Designing an antibody against a FeoA family protein

The target is a FeoA family protein from Aminobacterium, one of a group of small proteins associated with bacterial ferrous iron uptake.

Target sequence: MMPLSFVREGAVVKVENLAGGMSFRKRMAELGLLPGSVFTVLRTGGGPFLLKIGETRLALGQGVGNRIFVREI

The binder is an antibody Fv with a heavy chain (HC) and a light chain (LC).

Starting design: VH: QVQLVQSGAEVKKPGASVKVSCKAFGYTFTSSLIHWVRQAPGQGLEWVGWIFIGTGETNYAQKFQGRVTMTRDTSISTAYMELSRLRSDDTAVYYCARVTSKTRALDIWGQGTMVTVSS VL: DIQMTQSPSSVSASVGDRVTIACRASESIKNNLNWYQQRPGKAPQLLIYAASNLQSGVPSRFSGSGSGTDFTLTINSLQPEDFATYYCQQYYSETGTFGGGTKLEIK

A model of the two together, with the target as the first chain:
């Protein structure tokens, strides 16, 4: 597994772990980002991460990417 | 100047442990992965594992699982690799190398640490 | 694990020659391939990342190409400092597997 910040655009990844406190984990869960969640990285670099989960697009701040650990599938 | 500086050569007996250090200079240590890669004399490069400095999360090659531990001390910008239950085929140069999200490649390497395991 | 196979294992060439080194992955790694140069007695250095991007400070005589399973490093107009061992590395999986290396020797 590796931090989301290190994943290239177009990768399909699965969440393995969330490195943060209760508040962070609750925020991610509300967005559908739980261990086992699968999504596509649509955009990185310079701005927020843009992800695709099913038909939903999600934007995450750059600092968040260092606390979401994923495995490319 | 961005660089990684490793601890000096080690000579160990079979069954012992070794701990190699890797001190980072000139960049934001906590935003990087540190990979450990070894090279036995006359052989190719072998990936040992990585540590993400920001959280301390690790990922080890299957071959080293249970024998390797990677840690860091962010207060002195230093990463560590400890290899236990050493055997003669662990004799190698051990490199630390940095990965950032820019290249996703080992863009800066330490000078290497020779670890010799002999009876 | 994804296995990386480099060929040839060694090549003998002269200054000014064009040299091509191949790397093959056991399954598709898309463009997730890096090339490193290691001169005798030295640590490796990054040459190319993401299959074809030159690292800062690397001379333009180096180029990389390929995607999927088949990748090539090309050195145009070989220079004396280019005699070294070259490694490919995949980073599509978490393991970061290296090829076996290609030793480039002076003829």
């Amino acid at each position: 597994m590796m931090p989301l910040s290190f994943v290239r655009e177009g990768a399909v990844v699965k969440v393995e772990n969330l490195a943060g406190g209760m508040s962070f984990r609750k925020r991610m869960a509300e967005l559908g980002l739980l261990p086992g969640s699968v999504f596509t990285v649509l955009r990185t670099g310079g701005g927020p991460f843009l992800l695709k989960i099913g038909e939903t697009r999600l934007a995450l701040g750059q600092g968040v990417g260092n606390r979401i650990f994923v495995r490319e599938i | 100047q961005v660089q990684l500086v490793q601890s000096g050569a080690e000579v160990k007996k079979p069954g012992a442990s070794v701990k190699v250090s890797c001190k980072a200079f000139g960049y934001t240590f906590t935003s990087s992965l540190i990979h450990w890669v070894r090279q036995a004399p006359g052989q190719g490069l072998e990936w040992v594992g990585w540590i993400f400095i920001g959280t301390g999360e690790t990922n080890y090659a299957q071959k080293f699982q249970g024998r390797v531990t990677m840690t860091r001390d962010t207060s002195i910008s230093t990463a560590y690799m400890e290899l236990s239950r050493l055997r003669s085929d662990d004799t190698a140069v051990y490199y630390c190398a940095r990965v950032t999200s820019k290249t996703r490649a080992l863009d800066i390497w330490g000078q290497g640490t020779m670890v010799t395991v002999s009876s | 694990d994804i296995q990386m196979t480099q060929s040839p294992s060694s090549v003998s060439a002269s200054v000014g020659d064009r040299v091509t080194i191949a790397c093959r992955a056991s399954e598709s790694i898309k463009n997730n391939l890096n090339w490193y140069q290691q001169r005798p007695g030295k640590a490796p250095q990054l040459l190319i990342y993401a299959a074809s991007n030159l690292q800062s400070g690397v001379p333009s005589r180096f180029s990389g190409s390929g995607s999927g399973t088949d990748f090539t490093l090309t050195i145009n107009s070989l220079q004396p400092e280019d005699f070294a061992t070259y490694y490919c590395q995949q980073y599509y999986s978490e393991t970061g597997t290296f090829g076996g290396g290609t030793k480039l020797e002076i003829k």

At the outset, the site comprises the target's M1, M2 and P3, the helical residues F6 and N66, and the strand residues F69 and R71. Binder residues always carry HC or LC, and target residues carry neither. Numbering runs sequentially along each chain rather than following an antibody scheme.

All structures and binding outcomes here are computed predictions, not measurements. Each variant makes a few swaps in the incumbent, the best design so far, and is compared with it.

Problem: HC R104 rests against F6, while LC Y92 grazes E72. Could HC R104S + LC Y92K weaken the interaction?

Solution: Yes, it is predicted to. No reliable pose emerges, so contacts cannot explain why, though serine may be too short to reach F6. The starting design stays.

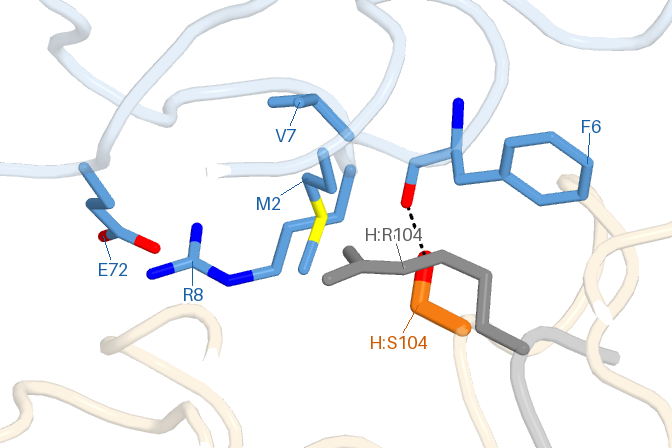
HC R104S near target M2, F6, V7, R8 and E72, with the old side chain gray, the new one orange and target residues blue. Here and below, any dashes link polar atoms that lie close in one sampled model; some don't hold up in repeat predictions, and the text doesn't count them.

Problem: HC L33 also lies against F6, and the framework residue LC Y49 has no lasting contact. Tighter or looser binding after HC L33V + LC Y49Q?

Solution: Looser, by prediction, so the variant is dropped. Its pose is uncertain. The shorter valine might cover F6 less well, but the framework swap could equally be responsible.

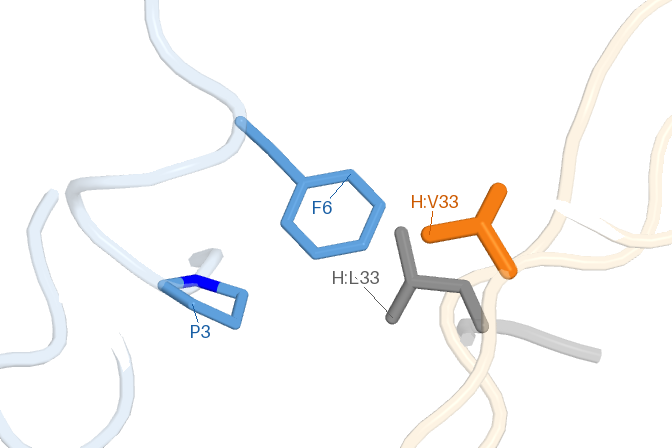
HC L33V beside target P3 and F6.

Problem: HC L33 touches F6, and HC F52 nestles among P3, F6, N66 and F69. True or false: with HC L33M + HC F52W, predicted binding falls below the incumbent's.

Solution: True; it is expected to bind less well and is set aside. There is no dependable pose to inspect, but tryptophan may be too bulky for a spot with so many neighbours.

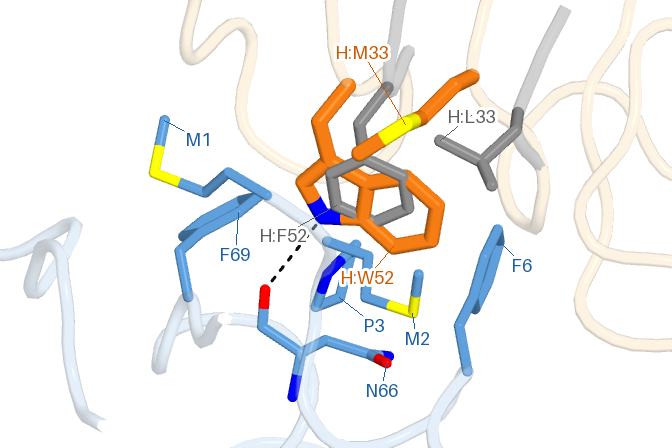
HC L33M + HC F52W among target P3, F6, N66 and F69.

Problem: HC S101 contacts F6, whereas LC A50 makes no consistent contact. Could HC S101M + LC A50Q weaken the interaction?

Solution: Yes, the modelled interaction weakens, and the incumbent holds. The variant cannot be placed with confidence, leaving the cause open.

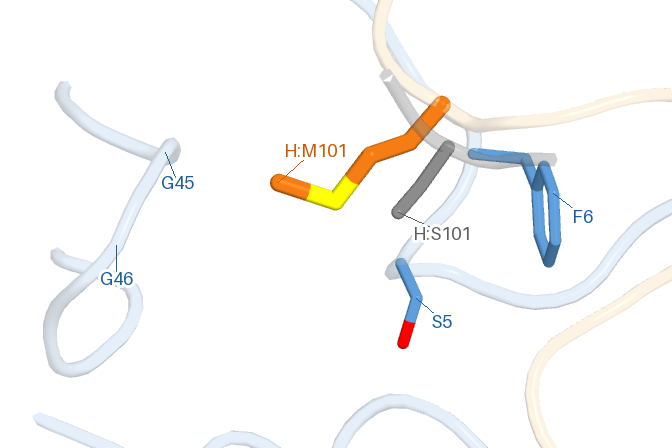
HC S101M with target S5, F6, G45 and G46.

Problem: LC Y92 brushes E72, while LC E94 lies against M1 and R71 and hydrogen-bonds to the M1 backbone. Tighter or looser after LC Y92F + LC E94T?

Solution: Neither, really; predicted binding is similar, so the incumbent stays. LC F92 skims R8 and LC T94 meets M2, perhaps trading the old contacts for others of similar value.

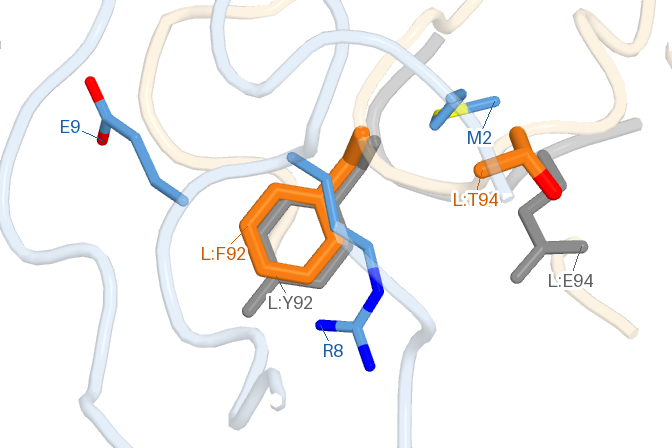
LC Y92F + LC E94T near target M2, R8 and E9, with the old binder laid onto the new pose.

Problem: HC I53 has no stable contact, HC E57 sits against F69, and HC R104 against F6. True or false: HC I53M + HC E57F + HC R104K lowers predicted affinity.

Solution: False; it is predicted to bind about as well, and the swaps are not kept. HC M53 remains unengaged, and HC F57 touches M1 and F69. HC K104 runs along F6, V7 and R8 and hydrogen-bonds to T44. The contacts do not explain why this wider reach brings no gain.

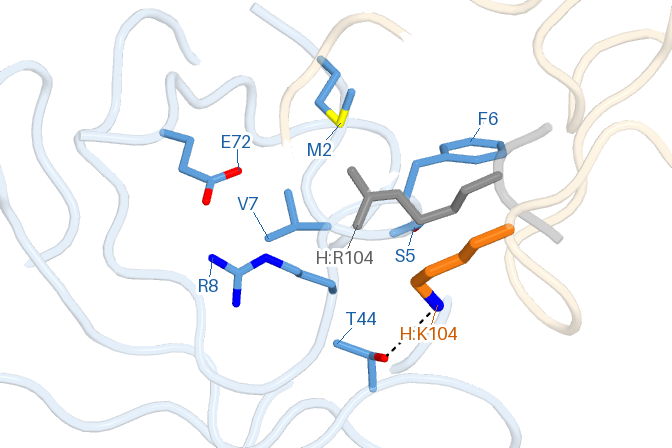
HC R104K with target F6, V7, R8 and T44.

Problem: HC S32 just reaches F6, and neither HC T58 nor LC Y49 holds a contact. Could HC S32Y + HC T58S + LC Y49S weaken the interaction?

Solution: Yes, weaker binding is predicted, and the starting design remains. Tyrosine might crowd the space near F6, though that is a guess given three swaps and no trustworthy pose.

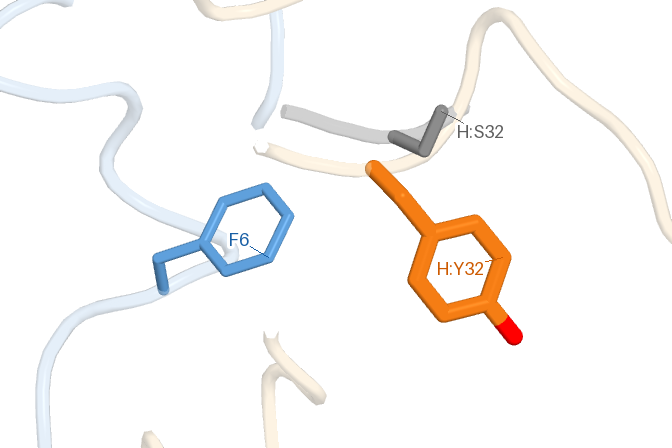
HC S32Y beside target F6.

Problem: HC E57 leans on F69, and HC S101 on F6. Tighter or looser after HC E57F + HC S101K?

Solution: Tighter, by prediction, making this the new incumbent. HC F57 contacts A19 and F69, while HC K101 stays on F6. The pose shifts, moving HC W50 from M2 to F69, HC T55 from F69 to N66, and HC R104 from F6 to M2. An aromatic ring plausibly suits the nonpolar A19 and F69 better than a carboxylate does. Yet HC E57F brought no net gain with its earlier partners, so the credit belongs to the pair.

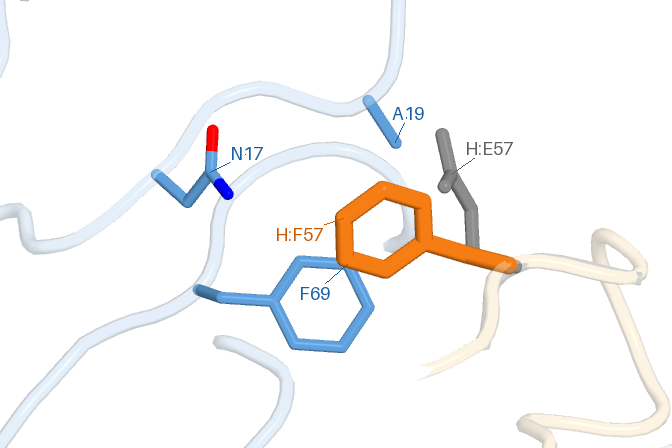
HC E57F near target N17, A19 and F69, with the old binder laid onto the new pose.

Problem: HC F52 contacts P3, F6, N66 and F69, HC T55 touches N66, and HC T100 grazes F6. True or false: HC F52M + HC T55Q + HC T100Q is expected to bind less well than the incumbent.

Solution: True; predicted binding falls sharply, and the variant is discarded. No convincing pose is found. A flexible methionine may poorly replace the flat ring at the centre of the site, though the other swaps may contribute.

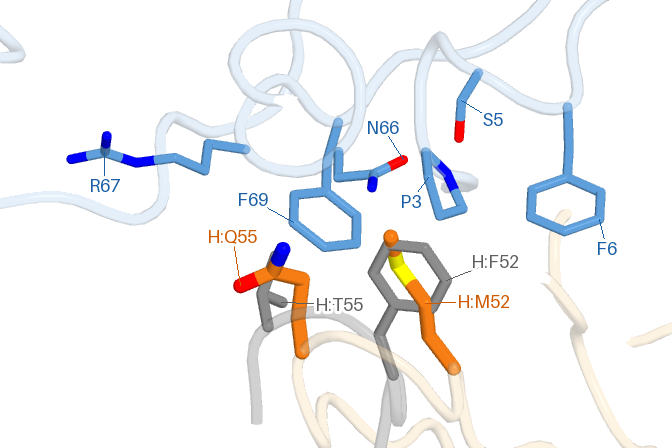
HC F52M + HC T55Q among target P3, F6, N66, R67 and F69.

Problem: HC G54 has no regular contact, and LC Y91 shares a backbone-to-backbone hydrogen bond with M1. Could HC G54N + LC Y91N weaken the interaction?

Solution: Unlikely; the predicted interaction strengthens, and both swaps carry forward. HC N54 rests against N66 and hydrogen-bonds to it, while LC N91 preserves the backbone bond, which needs no particular side chain. Elsewhere, HC R104 gains a salt bridge to E72 and HC L33 leaves F6. Amides both donate and accept hydrogen bonds, so pairing two asparagines is a plausible contributor.

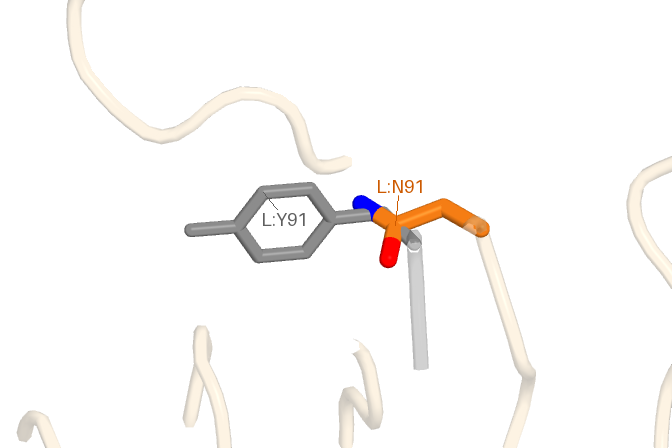
LC Y91N, with no target residue close enough to draw.

Problem: HC N54 bonds to N66, HC K101 lies on F6, and LC K30 touches I73 and hydrogen-bonds to its backbone. Tighter or looser after HC N54E + HC K101S + LC K30I?

Solution: Much looser in the prediction, so the incumbent stands. HC E54 keeps the hydrogen bond but loses the packing against N66, HC S101 still meets F6, and LC I30 merely brushes E72. HC L33 regains F6, but HC F52 loses F69. All three swaps make the binder more negative, and losing LC K30 may be costly beside the acidic E72 and the target's C-terminus.

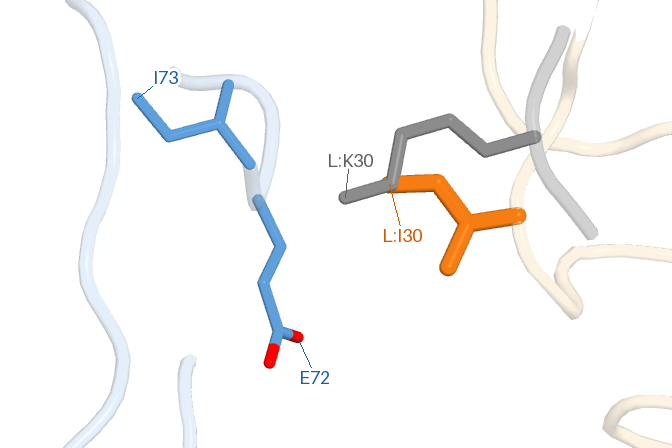
LC K30I beside target E72 and I73.

Problem: HC T55 contacts N66, and LC E94 contacts M1. LC Y92 lies against R71 and makes backbone hydrogen bonds with M1 and R71. True or false: HC T55V + LC Y92F + LC E94T reduces predicted binding.

Solution: False; it is expected to bind better and becomes the incumbent. HC V55 reaches N66, R67 and F69, LC F92 moves onto E72 and I73, and LC T94 keeps M1. HC L33 picks up P3 and F6, and HC F57 adds N17, although HC R104 loses M2 and its salt bridge, and LC K30 its packing on I73. Valine replaces threonine's hydroxyl with a methyl, which may suit the surface near F69. The LC pair was neutral earlier, hinting at a role for valine, but that was in a different background.

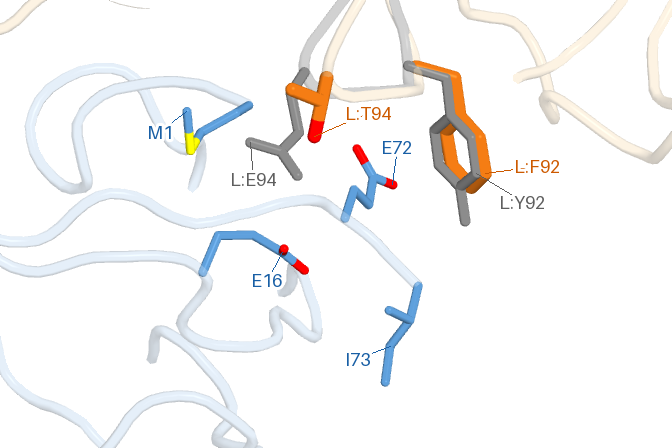
LC Y92F + LC E94T near target M1, E16, E72 and I73, with the old binder laid onto the new pose.

Problem: HC S32 skims F6, while HC W50 spans M1 and F69. Could HC S32L + HC W50M weaken the interaction?

Solution: Yes, computed binding weakens, and neither swap is kept. HC L32 finds no lasting contact, and HC M50 hardly reaches M1. HC N54 loses its hydrogen bond to N66. HC F57 gains M1, HC K101 gains S5 and LC T94 gains E16, but these apparently cannot compensate. The broad tryptophan ring may be what bridges M1 and F69.

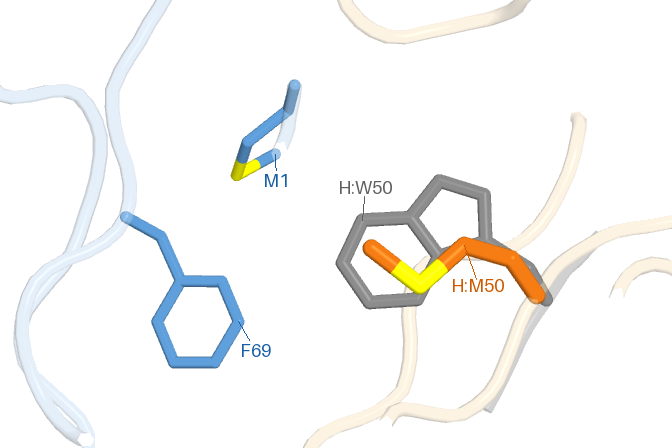
HC W50M with target M1 and F69.

Problem: HC S31 and HC S32 each make only glancing contact with F6. Tighter or looser after HC S31A + HC S32A?

Solution: Neither, really; predicted binding is about level, and the incumbent stays. Both alanines still graze F6, and HC R104 regains M2. The two hydroxyls seem to contribute little.

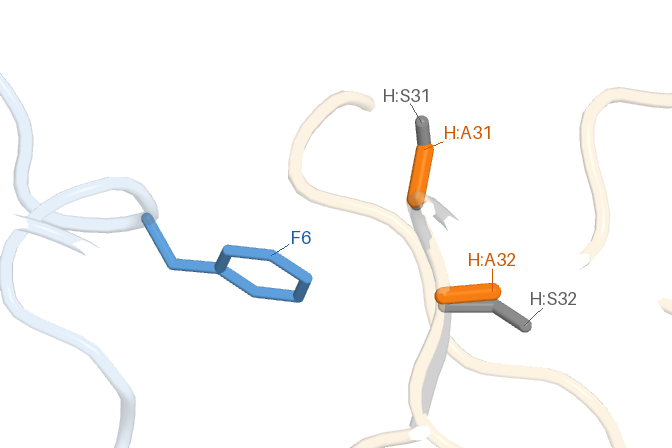
HC S31A + HC S32A beside target F6.

Problem: HC F52 sits among P3, F6, N66 and F69, and HC N54 touches and hydrogen-bonds to N66. True or false: with HC F52Y + HC N54S, modelled binding falls short of the incumbent's.

Solution: True; it is predicted to bind less well and is dropped. HC Y52 gains a hydrogen bond to S5 but loses F6, while HC S54 scarcely reaches N66. HC R104 recovers M2 and the E72 salt bridge, and LC F92 trades E72 for R71. The new polar contacts probably fail to repay the losses at F6 and N66.

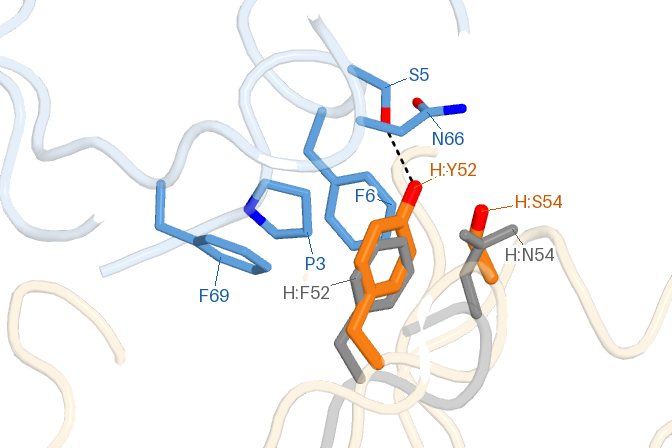
HC F52Y + HC N54S among target P3, S5, F6, N66 and F69.

Problem: Neither HC L106 nor LC G96 consistently touches the target. Could HC L106M + LC G96D weaken the interaction?

Solution: Unlikely; stronger binding is predicted, and this variant takes over. Neither new residue holds a target contact, and the only gain is HC R104 against M2. The contacts leave the result largely unexplained, though the swaps might influence the shape of the two CDR3 loops.

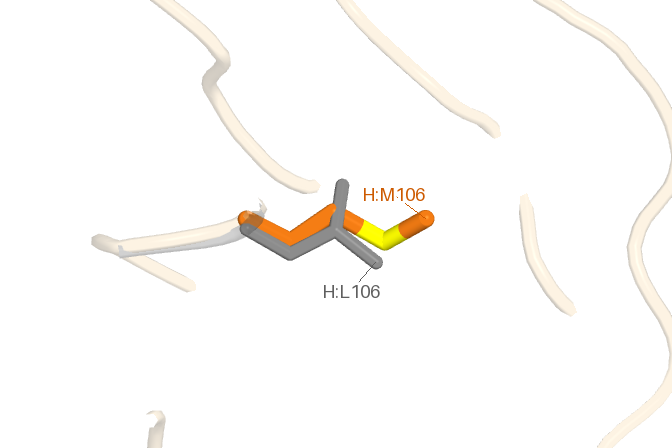
HC L106M, with no target residue close enough to draw.

That variant is the best overall, with a confidently modelled interface and far better predicted binding than the start. It carries HC G54N + T55V + E57F + S101K + L106M and LC Y91N + Y92F + E94T + G96D.

Final design: VH: QVQLVQSGAEVKKPGASVKVSCKAFGYTFTSSLIHWVRQAPGQGLEWVGWIFINVGFTNYAQKFQGRVTMTRDTSISTAYMELSRLRSDDTAVYYCARVTKKTRAMDIWGQGTMVTVSS VL: DIQMTQSPSSVSASVGDRVTIACRASESIKNNLNWYQQRPGKAPQLLIYAASNLQSGVPSRFSGSGSGTDFTLTINSLQPEDFATYYCQQNFSTTDTFGGGTKLEIK

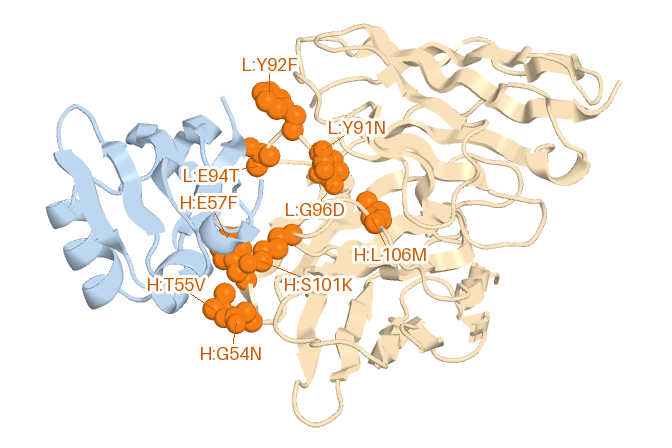
The whole final complex, with the target pale blue, the binder pale orange and side chains that differ from the start as orange spheres.

What does this target want? The predictions favor an aromatic cluster in CDR-H2, with HC W50 on M1 and F69, HC F52 among P3, F6, N66 and F69, and HC F57 over N17, A19 and F69. Beside it, they favor an amide at HC 54 to pair with N66 and a small hydrophobic residue at HC 55. The aliphatic side chain of HC L33 and the long lysine of HC K101 flank F6.

Around that core, the favored design engages the target's backbone: HC R104 hydrogen-bonds to it at F6, LC K30 at I73, and the main chain of LC S93 at M1. Since the swaps came in groups, lessons about single positions remain inferences. Still, the predictions argue against replacing HC F52, even with another aromatic, giving up the ring at HC 50, adding bulk at HC 32, or removing the positive charge near the target's C-terminus.